Client: The target is a LysM peptidoglycan-binding domain-containing protein from Bacillota.

Target sequence: MPTRQLPPCASGRYWRVKRGDTLYLIAIKSGITVTTLRQLNPNVDPNNLRVGSLICLPPEQPCPSGIYWEVAAGDTLYSIARATNTTVKKLLELNPNIEPNNLQIGQNICLPG

Starting minibinder: SEYEALKALRAEATDPRTRKKLLILIVYYSARSEIKREAGKMSKADAKRHFDSIDAEAEEVFKGKGIFYEIFLRLKRQ

Computed backbone of the complex, before any changes:
Amino acid sequence: MPTRQLPPCASGRYWRVKRGDTLYLIAIKSGITVTTLRQLNPNVDPNNLRVGSLICLPPEQPCPSGIYWEVAAGDTLYSIARATNTTVKKLLELNPNIEPNNLQIGQNICLPG
Amino acid sequence: SEYEALKALRAEATDPRTRKKLLILIVYYSARSEIKREAGKMSKADAKRHFDSIDAEAEEVFKGKGIFYEIFLRLKRQ
Repeated sequence: MPTRQLPPCASGRYWRVKRGDTLYLIAIKSGITVTTLRQLNPNVDPNNLRVGSLICLPPEQPCPSGIYWEVAAGDTLYSIARATNTTVKKLLELNPNIEPNNLQIGQNICLPG
Repeated sequence: SEYEALKALRAEATDPRTRKKLLILIVYYSARSEIKREAGKMSKADAKRHFDSIDAEAEEVFKGKGIFYEIFLRLKRQ
């Protein structure tokens, strides 16, 4: 794992803090709510960002429908696709960071609208 | 809530420009709400600076007046 002071970030997407940035301003500029940014960056003080530091961003494509399936015991992408009248291919397109063979109970899977 | 209403409107919008403006309104609402909630943990000058900063950024997005600008102004006054 590259450890050159990169904060943990599942998406691998970052915002480099520029002079004048606050977490609130980054939120508006990136189109990501402050709530989401704080959840991804729990150790960052929203009012005290260092210029040049990195803020973890969510994957590039949030859930367009806003509708999620909460994974239960025994769920697979196949069973979820069947239950929701879609395809595994579509679910993977909507959830690009999902591990199809390692769904976690309680994980939210973005569904088509 | 107005937050949920904006999210519902965006979920149904198909025009990319409309979807973008609704997204910025949603994010703006969220940012203002967070600053209000944290205001007791910062100086009045810092809180004002944060409000002014995000208000100015959102103002630039919604220049030209219209329904989205009117929604922005309503959110700003809350």

Consultant: All structures and binding effects here are computed, not measured, and may be mistaken.

Client: The first candidate changes the binder with p.Leu23Phe and p.Ile54Leu. Leu23 grazes target Gly31, while Ile54 rests against target Tyr24 and Ile28. How does it fare?

Consultant: It scores below the starting binder, which remains the working design. Its placement is uncertain, so new contacts are unknown. Leucine branches differently from isoleucine and may fit that hydrophobic patch less well, but either mutation could be responsible.

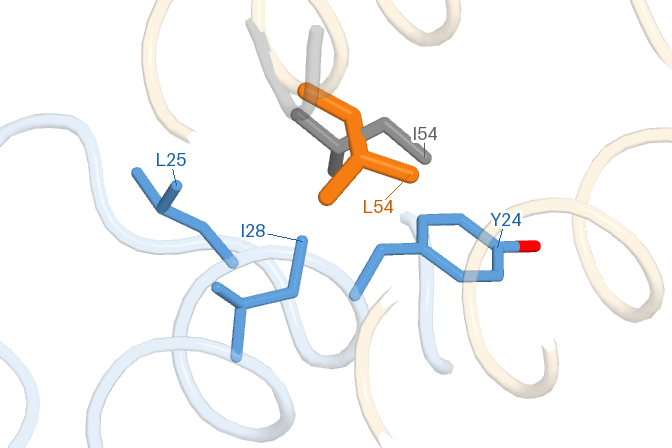
Binder p.Ile54Leu on the earlier pose near target Tyr24, Leu25 and Ile28, with the old side chain gray, the new orange and target residues blue. Dashes in these pictures mark polar contacts in a single prediction; the description keeps to bonds found in a majority of the models.

Client: What about p.Ile26His, p.Ser53Val and p.Glu57Ile? Ile26 has no consistent target contact, Ser53 brushes target Leu25, and Glu57 lies against target Leu25 and Lys29.

Consultant: Predicted binding is weaker, and no reliable pose emerges. Isoleucine may lack the reach to lie along target Lys29, though the three effects cannot be separated.

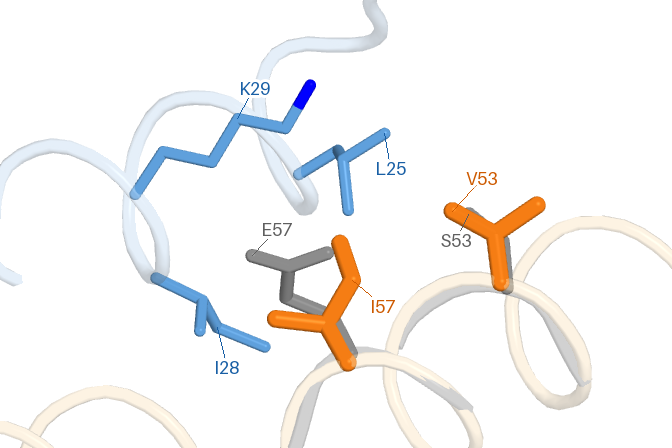
Binder p.Glu57Ile and p.Ser53Val overlaid near target Leu25, Ile28 and Lys29.

Client: Next come p.Leu23Val, beside target Gly31, and p.Glu34Arg. Binder Glu34 touches target Tyr24 and Val34 and forms a salt bridge with target Arg38.

Consultant: The modelled interaction gets weaker. The geometry is unresolved, but reversing the charge would plausibly turn attraction to target Arg38 into repulsion.

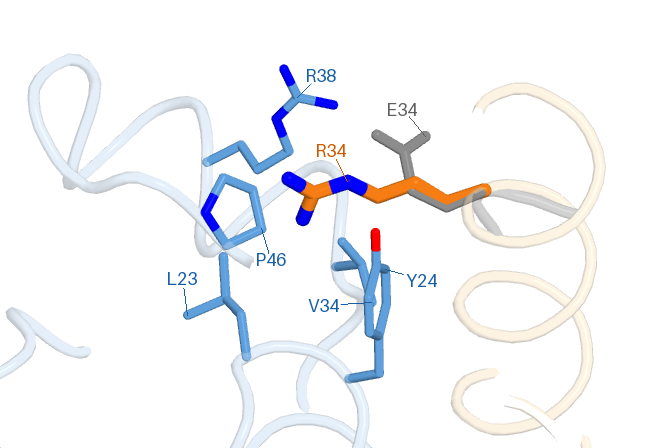
Binder p.Glu34Arg overlaid near target Tyr24, Val34 and Arg38.

Client: And p.Ile35Met alone? Ile35, in the binder's second helix, leans on target Tyr24.

Consultant: That scores below the working design, without a dependable pose. Methionine is also hydrophobic, so the target's ring may prefer the firmer shape of isoleucine to a flexible chain.

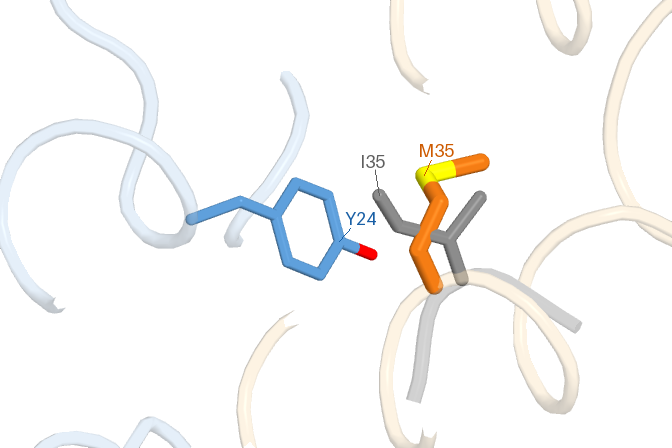
Binder p.Ile35Met overlaid beside target Tyr24.

Client: In the binder's third helix, His50 touches target Thr22 and Tyr24 and hydrogen-bonds to target Asn47. What does p.His50Glu do?

Consultant: It makes predicted binding weaker. Where the glutamate settles is unclear, but it probably cannot replace the flat ring that histidine offers target Tyr24.

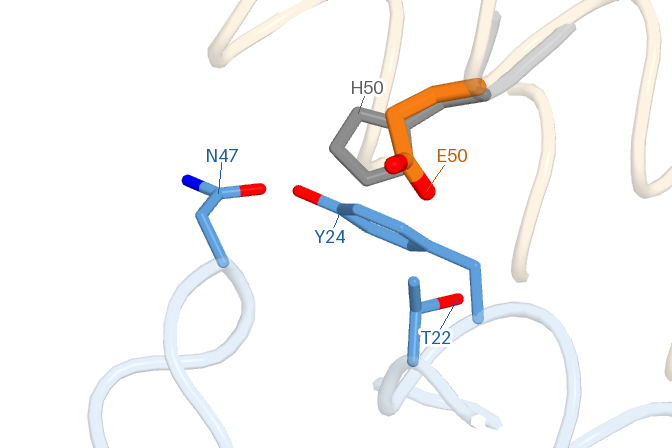
Binder p.His50Glu overlaid near target Thr22, Tyr24 and Asn47.

Client: Suppose p.His50Glu comes with p.Ile54Leu, changing two neighbours of target Tyr24 together.

Consultant: This candidate also scores below the working design and cannot be placed reliably. Leucine apparently does not make up for losing the histidine one helical turn away.

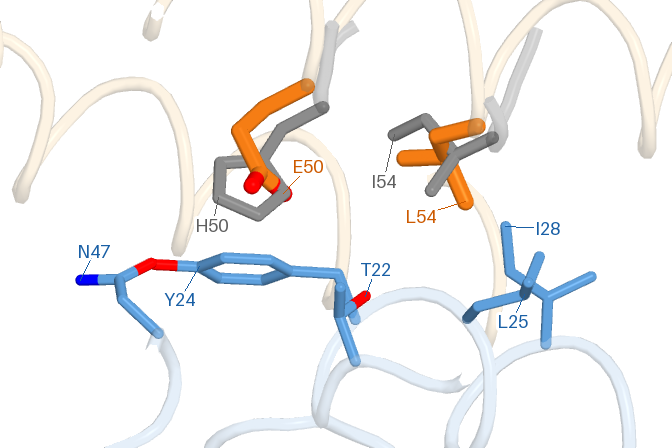
Binder p.His50Glu and p.Ile54Leu overlaid near target Tyr24, Ile28 and Asn47.

Client: How about p.Ala31Met, p.Glu34Met and p.Ser53Phe? Ala31 sits against target Tyr24, Glu34 pairs with target Arg38, and Ser53 skims target Leu25.

Consultant: The modelled interaction gets weaker, with no trustworthy arrangement. Methionine cannot form the salt bridge, and enlarging two small residues may crowd the interface.

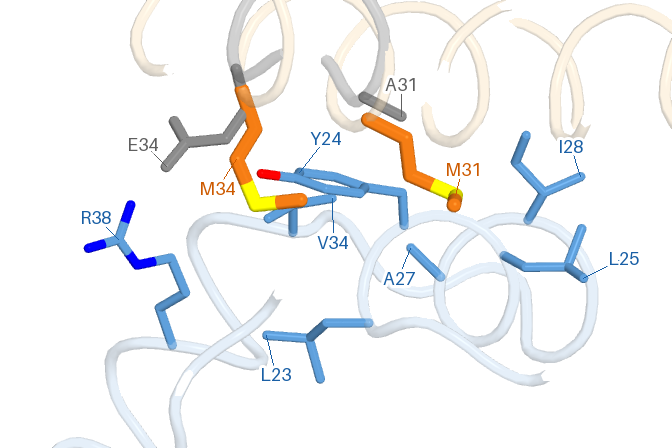
Binder p.Glu34Met and p.Ala31Met overlaid near target Tyr24, Ile28 and Arg38.

Client: Another candidate pairs p.Ile35Val with p.Ile54Leu. Both isoleucines contact target Tyr24.

Consultant: Predicted binding is weaker, although both mutations are conservative. The pose is uncertain; shortening one side chain and reshaping the other may loosen the fit around that tyrosine.

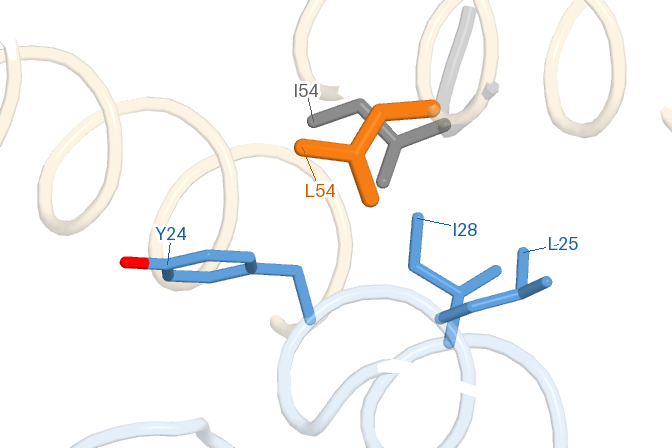
Binder p.Ile54Leu overlaid near target Tyr24, Leu25 and Ile28.

Client: What of p.Ile26Thr, p.Arg37Glu and p.Met42Gln? Ile26 and Arg37 make no lasting target contact, and Met42, in a binder loop, lightly touches target Tyr24 and Asn47.

Consultant: Together they score below the working design. No clear pose results, and the old contacts explain little.

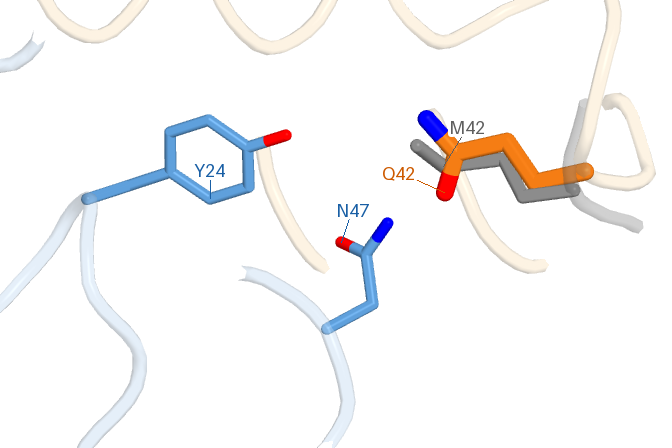
Binder p.Met42Gln overlaid near target Tyr24 and Asn47.

Client: Then take p.Ile26Tyr, at that same noncontacting position, with p.Ile54Glu, where isoleucine meets target Tyr24 and Ile28.

Consultant: The modelled interaction gets weaker, so the starting binder is still the working design. New contacts cannot be assigned, but burying a charge against hydrophobic side chains is likely costly.

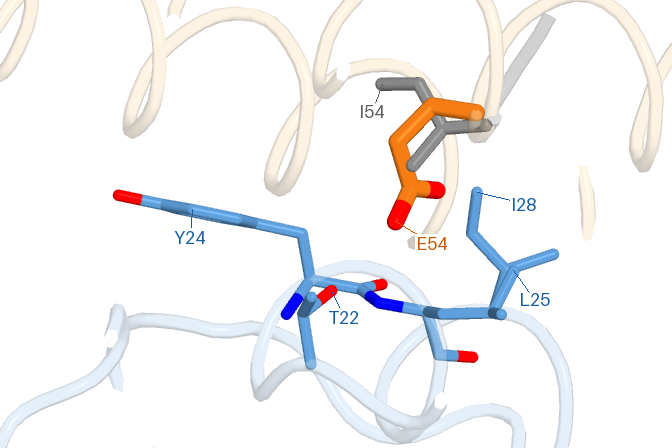
Binder p.Ile54Glu overlaid near target Tyr24, Leu25 and Ile28.

Client: What happens with p.Glu12Asn? Glu12 lies in the binder's first helix and has no regular partner on the target.

Consultant: Predicted binding is stronger, and this becomes the working design. Asn12 has no regular partner either. The binder shifts, and its Glu34 loses close packing with target Arg38. These contacts do not explain the gain; an indirect effect of charge or helix conformation is possible.

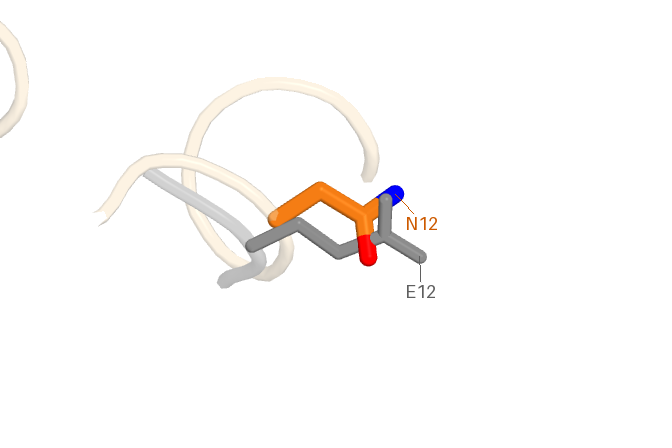
Binder p.Glu12Asn, with no target residue close enough to draw.

Client: With Asn12 carried forward, consider p.Val27Ala, p.His50Glu and p.Ala56Arg. Val27 covers target Ala27, Ile28, Gly31, Ile32 and Thr33. Binder His50 adjoins target Tyr24, while binder Ala56 has no stable contact.

Consultant: This scores far below the working design and has no convincing pose. Alanine probably leaves the valine's patch underfilled, but p.His50Glu is already unfavorable alone and may share the blame.

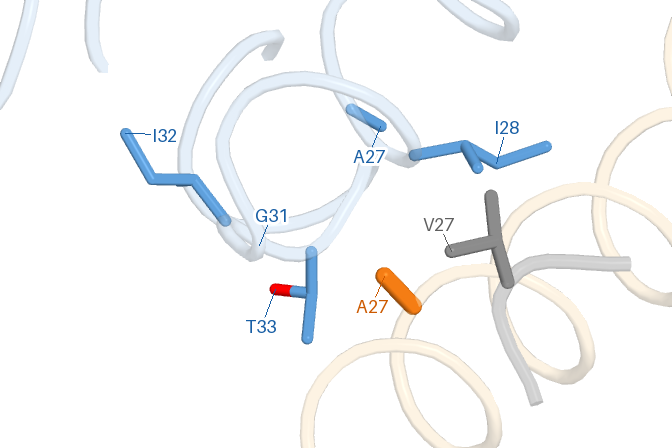
Binder p.Val27Ala near target Ala27, Ile28, Gly31, Ile32 and Thr33.

Client: And p.Ile54His by itself, replacing the isoleucine against target Tyr24 and Ile28?

Consultant: Predicted binding is much weaker. Placement is uncertain, but the loss traces to this position alone. A flat, polar ring seems a poor substitute for branched hydrocarbon. The leucine and glutamate candidates are also consistent with a need for both shape and hydrophobicity.

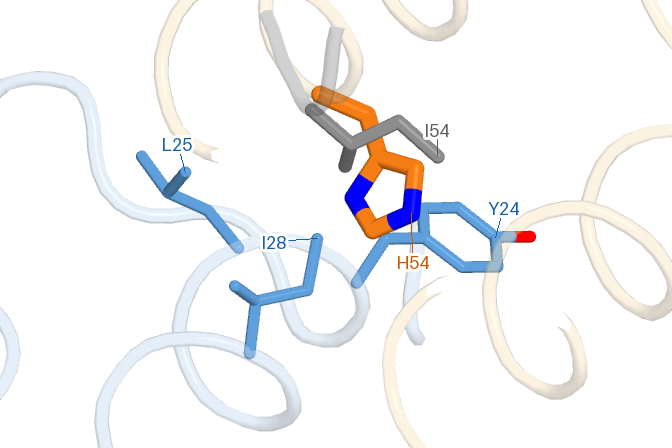
Binder p.Ile54His overlaid near target Tyr24, Leu25 and Ile28.

Client: Next are p.Lys7Ser and p.Ile24Tyr. Binder Lys7 has no persistent contact, and binder Ile24 just reaches target Ile28 and Gly31.

Consultant: The modelled interaction gets weaker. The new tyrosine settles against target Gly31 and the pose moves. Its bulk may displace the binder, although the serine could also matter.

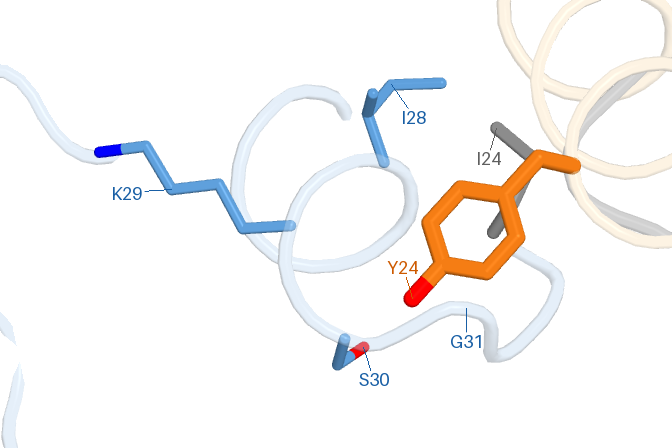
Binder p.Ile24Tyr near target Ile28, Lys29, Ser30 and Gly31.

Client: What about p.Leu23Asn with p.Met42Glu? Leu23 now rests on target Gly31, and Met42 grazes target Tyr24 and Asn47.

Consultant: This candidate scores above the working design and replaces it. Binder Asn23 hydrogen-bonds to the backbone of target Gly31, and binder Glu42 to target Asn47. Binder Glu34 also regains its packing with target Arg38. Glycine leaves its backbone accessible, so polar partners plausibly suit both sites, but neither mutation can be credited alone.

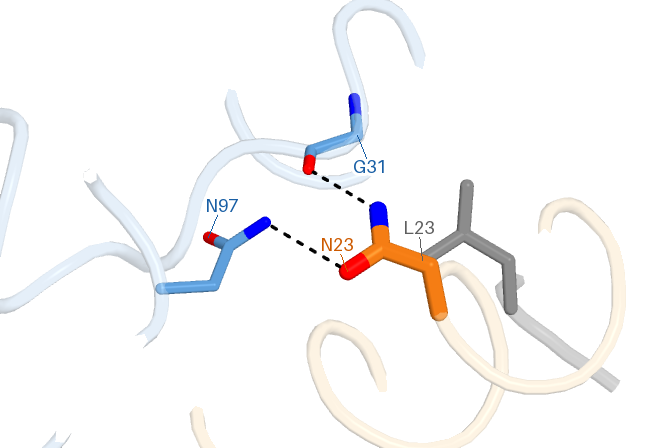
Binder p.Leu23Asn near target Gly31 and Asn97.

Client: From there, take p.Val27Leu, p.Glu42Met and p.Glu57Tyr. Val27 covers the patch around target Gly31, Glu42 bonds to target Asn47, and Glu57 lies along target Leu25, Ile28 and Lys29.

Consultant: Predicted binding is much stronger, making this the working design. Binder Leu27 contacts target Ile28, Gly31, Ile32 and Thr33, and binder Tyr57 keeps the glutamate's partners. The restored Met42 only brushes target Tyr24 and Asn47.

As the pose shifts, binder Ala31 meets target Ile28, binder Asp46 meets target Asn47, and binder Ser53 hydrogen-bonds to target Thr22. The hydrogen bonds from binder positions 23 and 42 disappear, and binder Glu34 loses packing with target Arg38 while keeping the salt bridge. Broader hydrophobic coverage by leucine and tyrosine may outweigh those losses, though their separate shares are unknown.

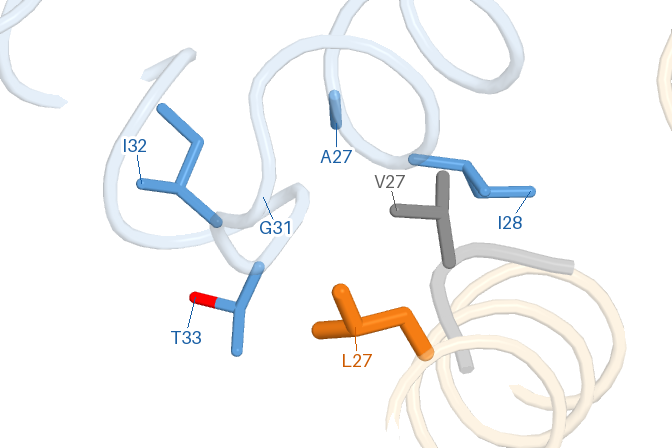
Binder p.Val27Leu near target Ile28, Gly31, Ile32 and Thr33.

Client: How do p.Ala11Ile and p.Ala13Ser compare? These alanines sit in the binder's first helix and the following loop, without sustained target contact.

Consultant: Predicted binding is essentially unchanged, so the working design stays. The pose moves, but neither new residue engages the target, which may be why they matter little.

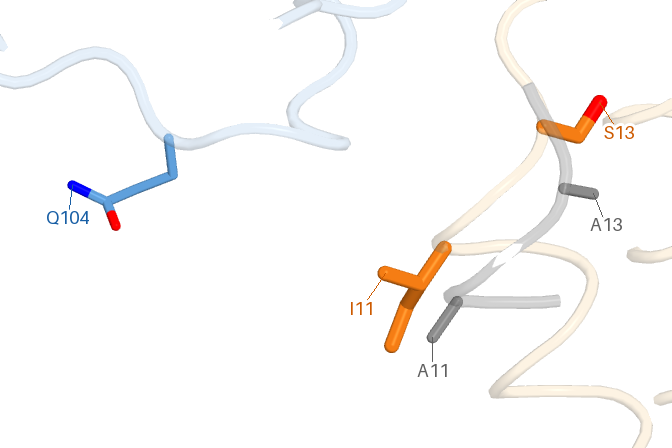
Binder p.Ala11Ile and p.Ala13Ser with target Gln104.

Client: And p.Asp46Ser, in the third helix, where aspartate sits against target Asn47?

Consultant: It scores below the working design. Serine scarcely reaches target Asn47, and the binder shifts, losing the packing of its Tyr28 with target Ile28 and its Ser53 with target Leu25. The longer aspartate may help steady the whole arrangement.

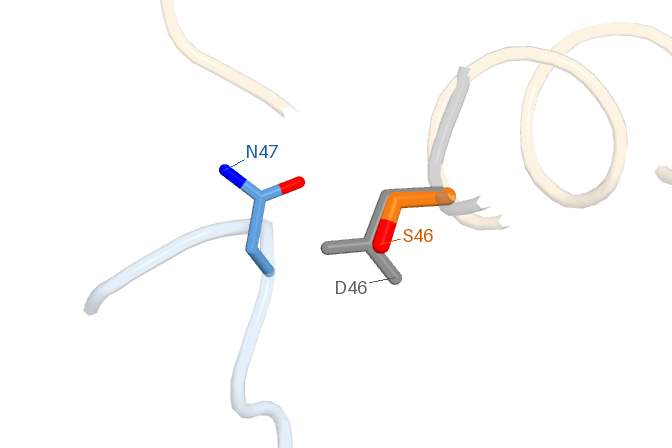
Binder p.Asp46Ser beside target Asn47.

Client: What about p.Leu27Ile with p.Glu34Met? Leu27 contacts target Ile28, Gly31, Ile32 and Thr33; Glu34 touches target Tyr24 and Val34 and bridges to target Arg38.

Consultant: The modelled interaction gets much weaker. Isoleucine gains target Ala27 but loses target Ile32 and Thr33. Methionine keeps the glutamate's neighbours without the charge pairing, and binder Glu38 takes up a salt bridge with target Arg38. In the shifted pose, binder Ser53 loses its hold on target Thr22 and Leu25. The substitute bridge apparently cannot offset these losses, and either mutation could cause them.

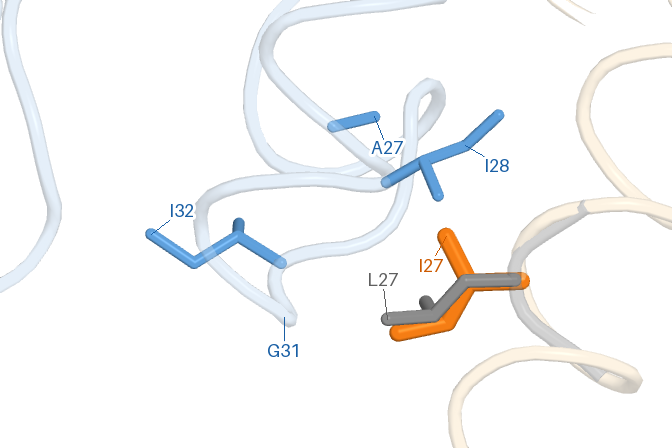
Binder p.Leu27Ile near target Ala27, Ile28, Gly31 and Ile32.

Client: Which candidate ranks highest overall?

Consultant: The one carrying p.Glu12Asn, p.Leu23Asn, p.Val27Leu and p.Glu57Tyr, with Met42 restored. It scores far above the starting binder, and its interface is predicted with confidence.

Its sequence: SEYEALKALRANATDPRTRKKLNILILYYSARSEIKREAGKMSKADAKRHFDSIDAYAEEVFKGKGIFYEIFLRLKRQ

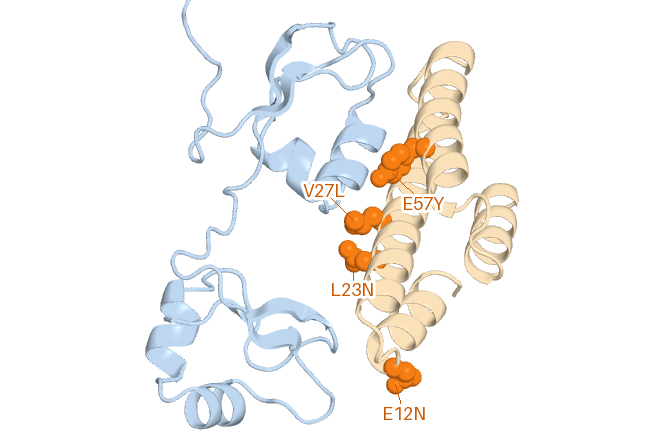
The final complex, with the target pale blue, the binder pale orange and side chains that differ from the start as orange spheres.

Client: So what does this target want from a binder?

Consultant: The predictions favor a closely fitted hydrophobic face, built from the binder's second and third helices, over target Tyr24, Leu25 and Ile28. On the binder, that means leucine at 27, isoleucine at 35 and 54, tyrosine at 28 and 57, a small alanine at 31 and a histidine ring at 50. Around it they favor polar partners: binder Glu34 for target Arg38, binder Asp46 for target Asn47, and binder Ser53 for target Thr22.

Single mutations support the choices at binder positions 35, 46, 50 and 54, plus the unexplained asparagine at 12; the rest depend on grouped mutations or modelled contacts. The predictions argue against polar residues at 54, glutamate at 50, removing the negative charge at 34, shortening 46, and assuming that similar hydrophobic side chains are interchangeable.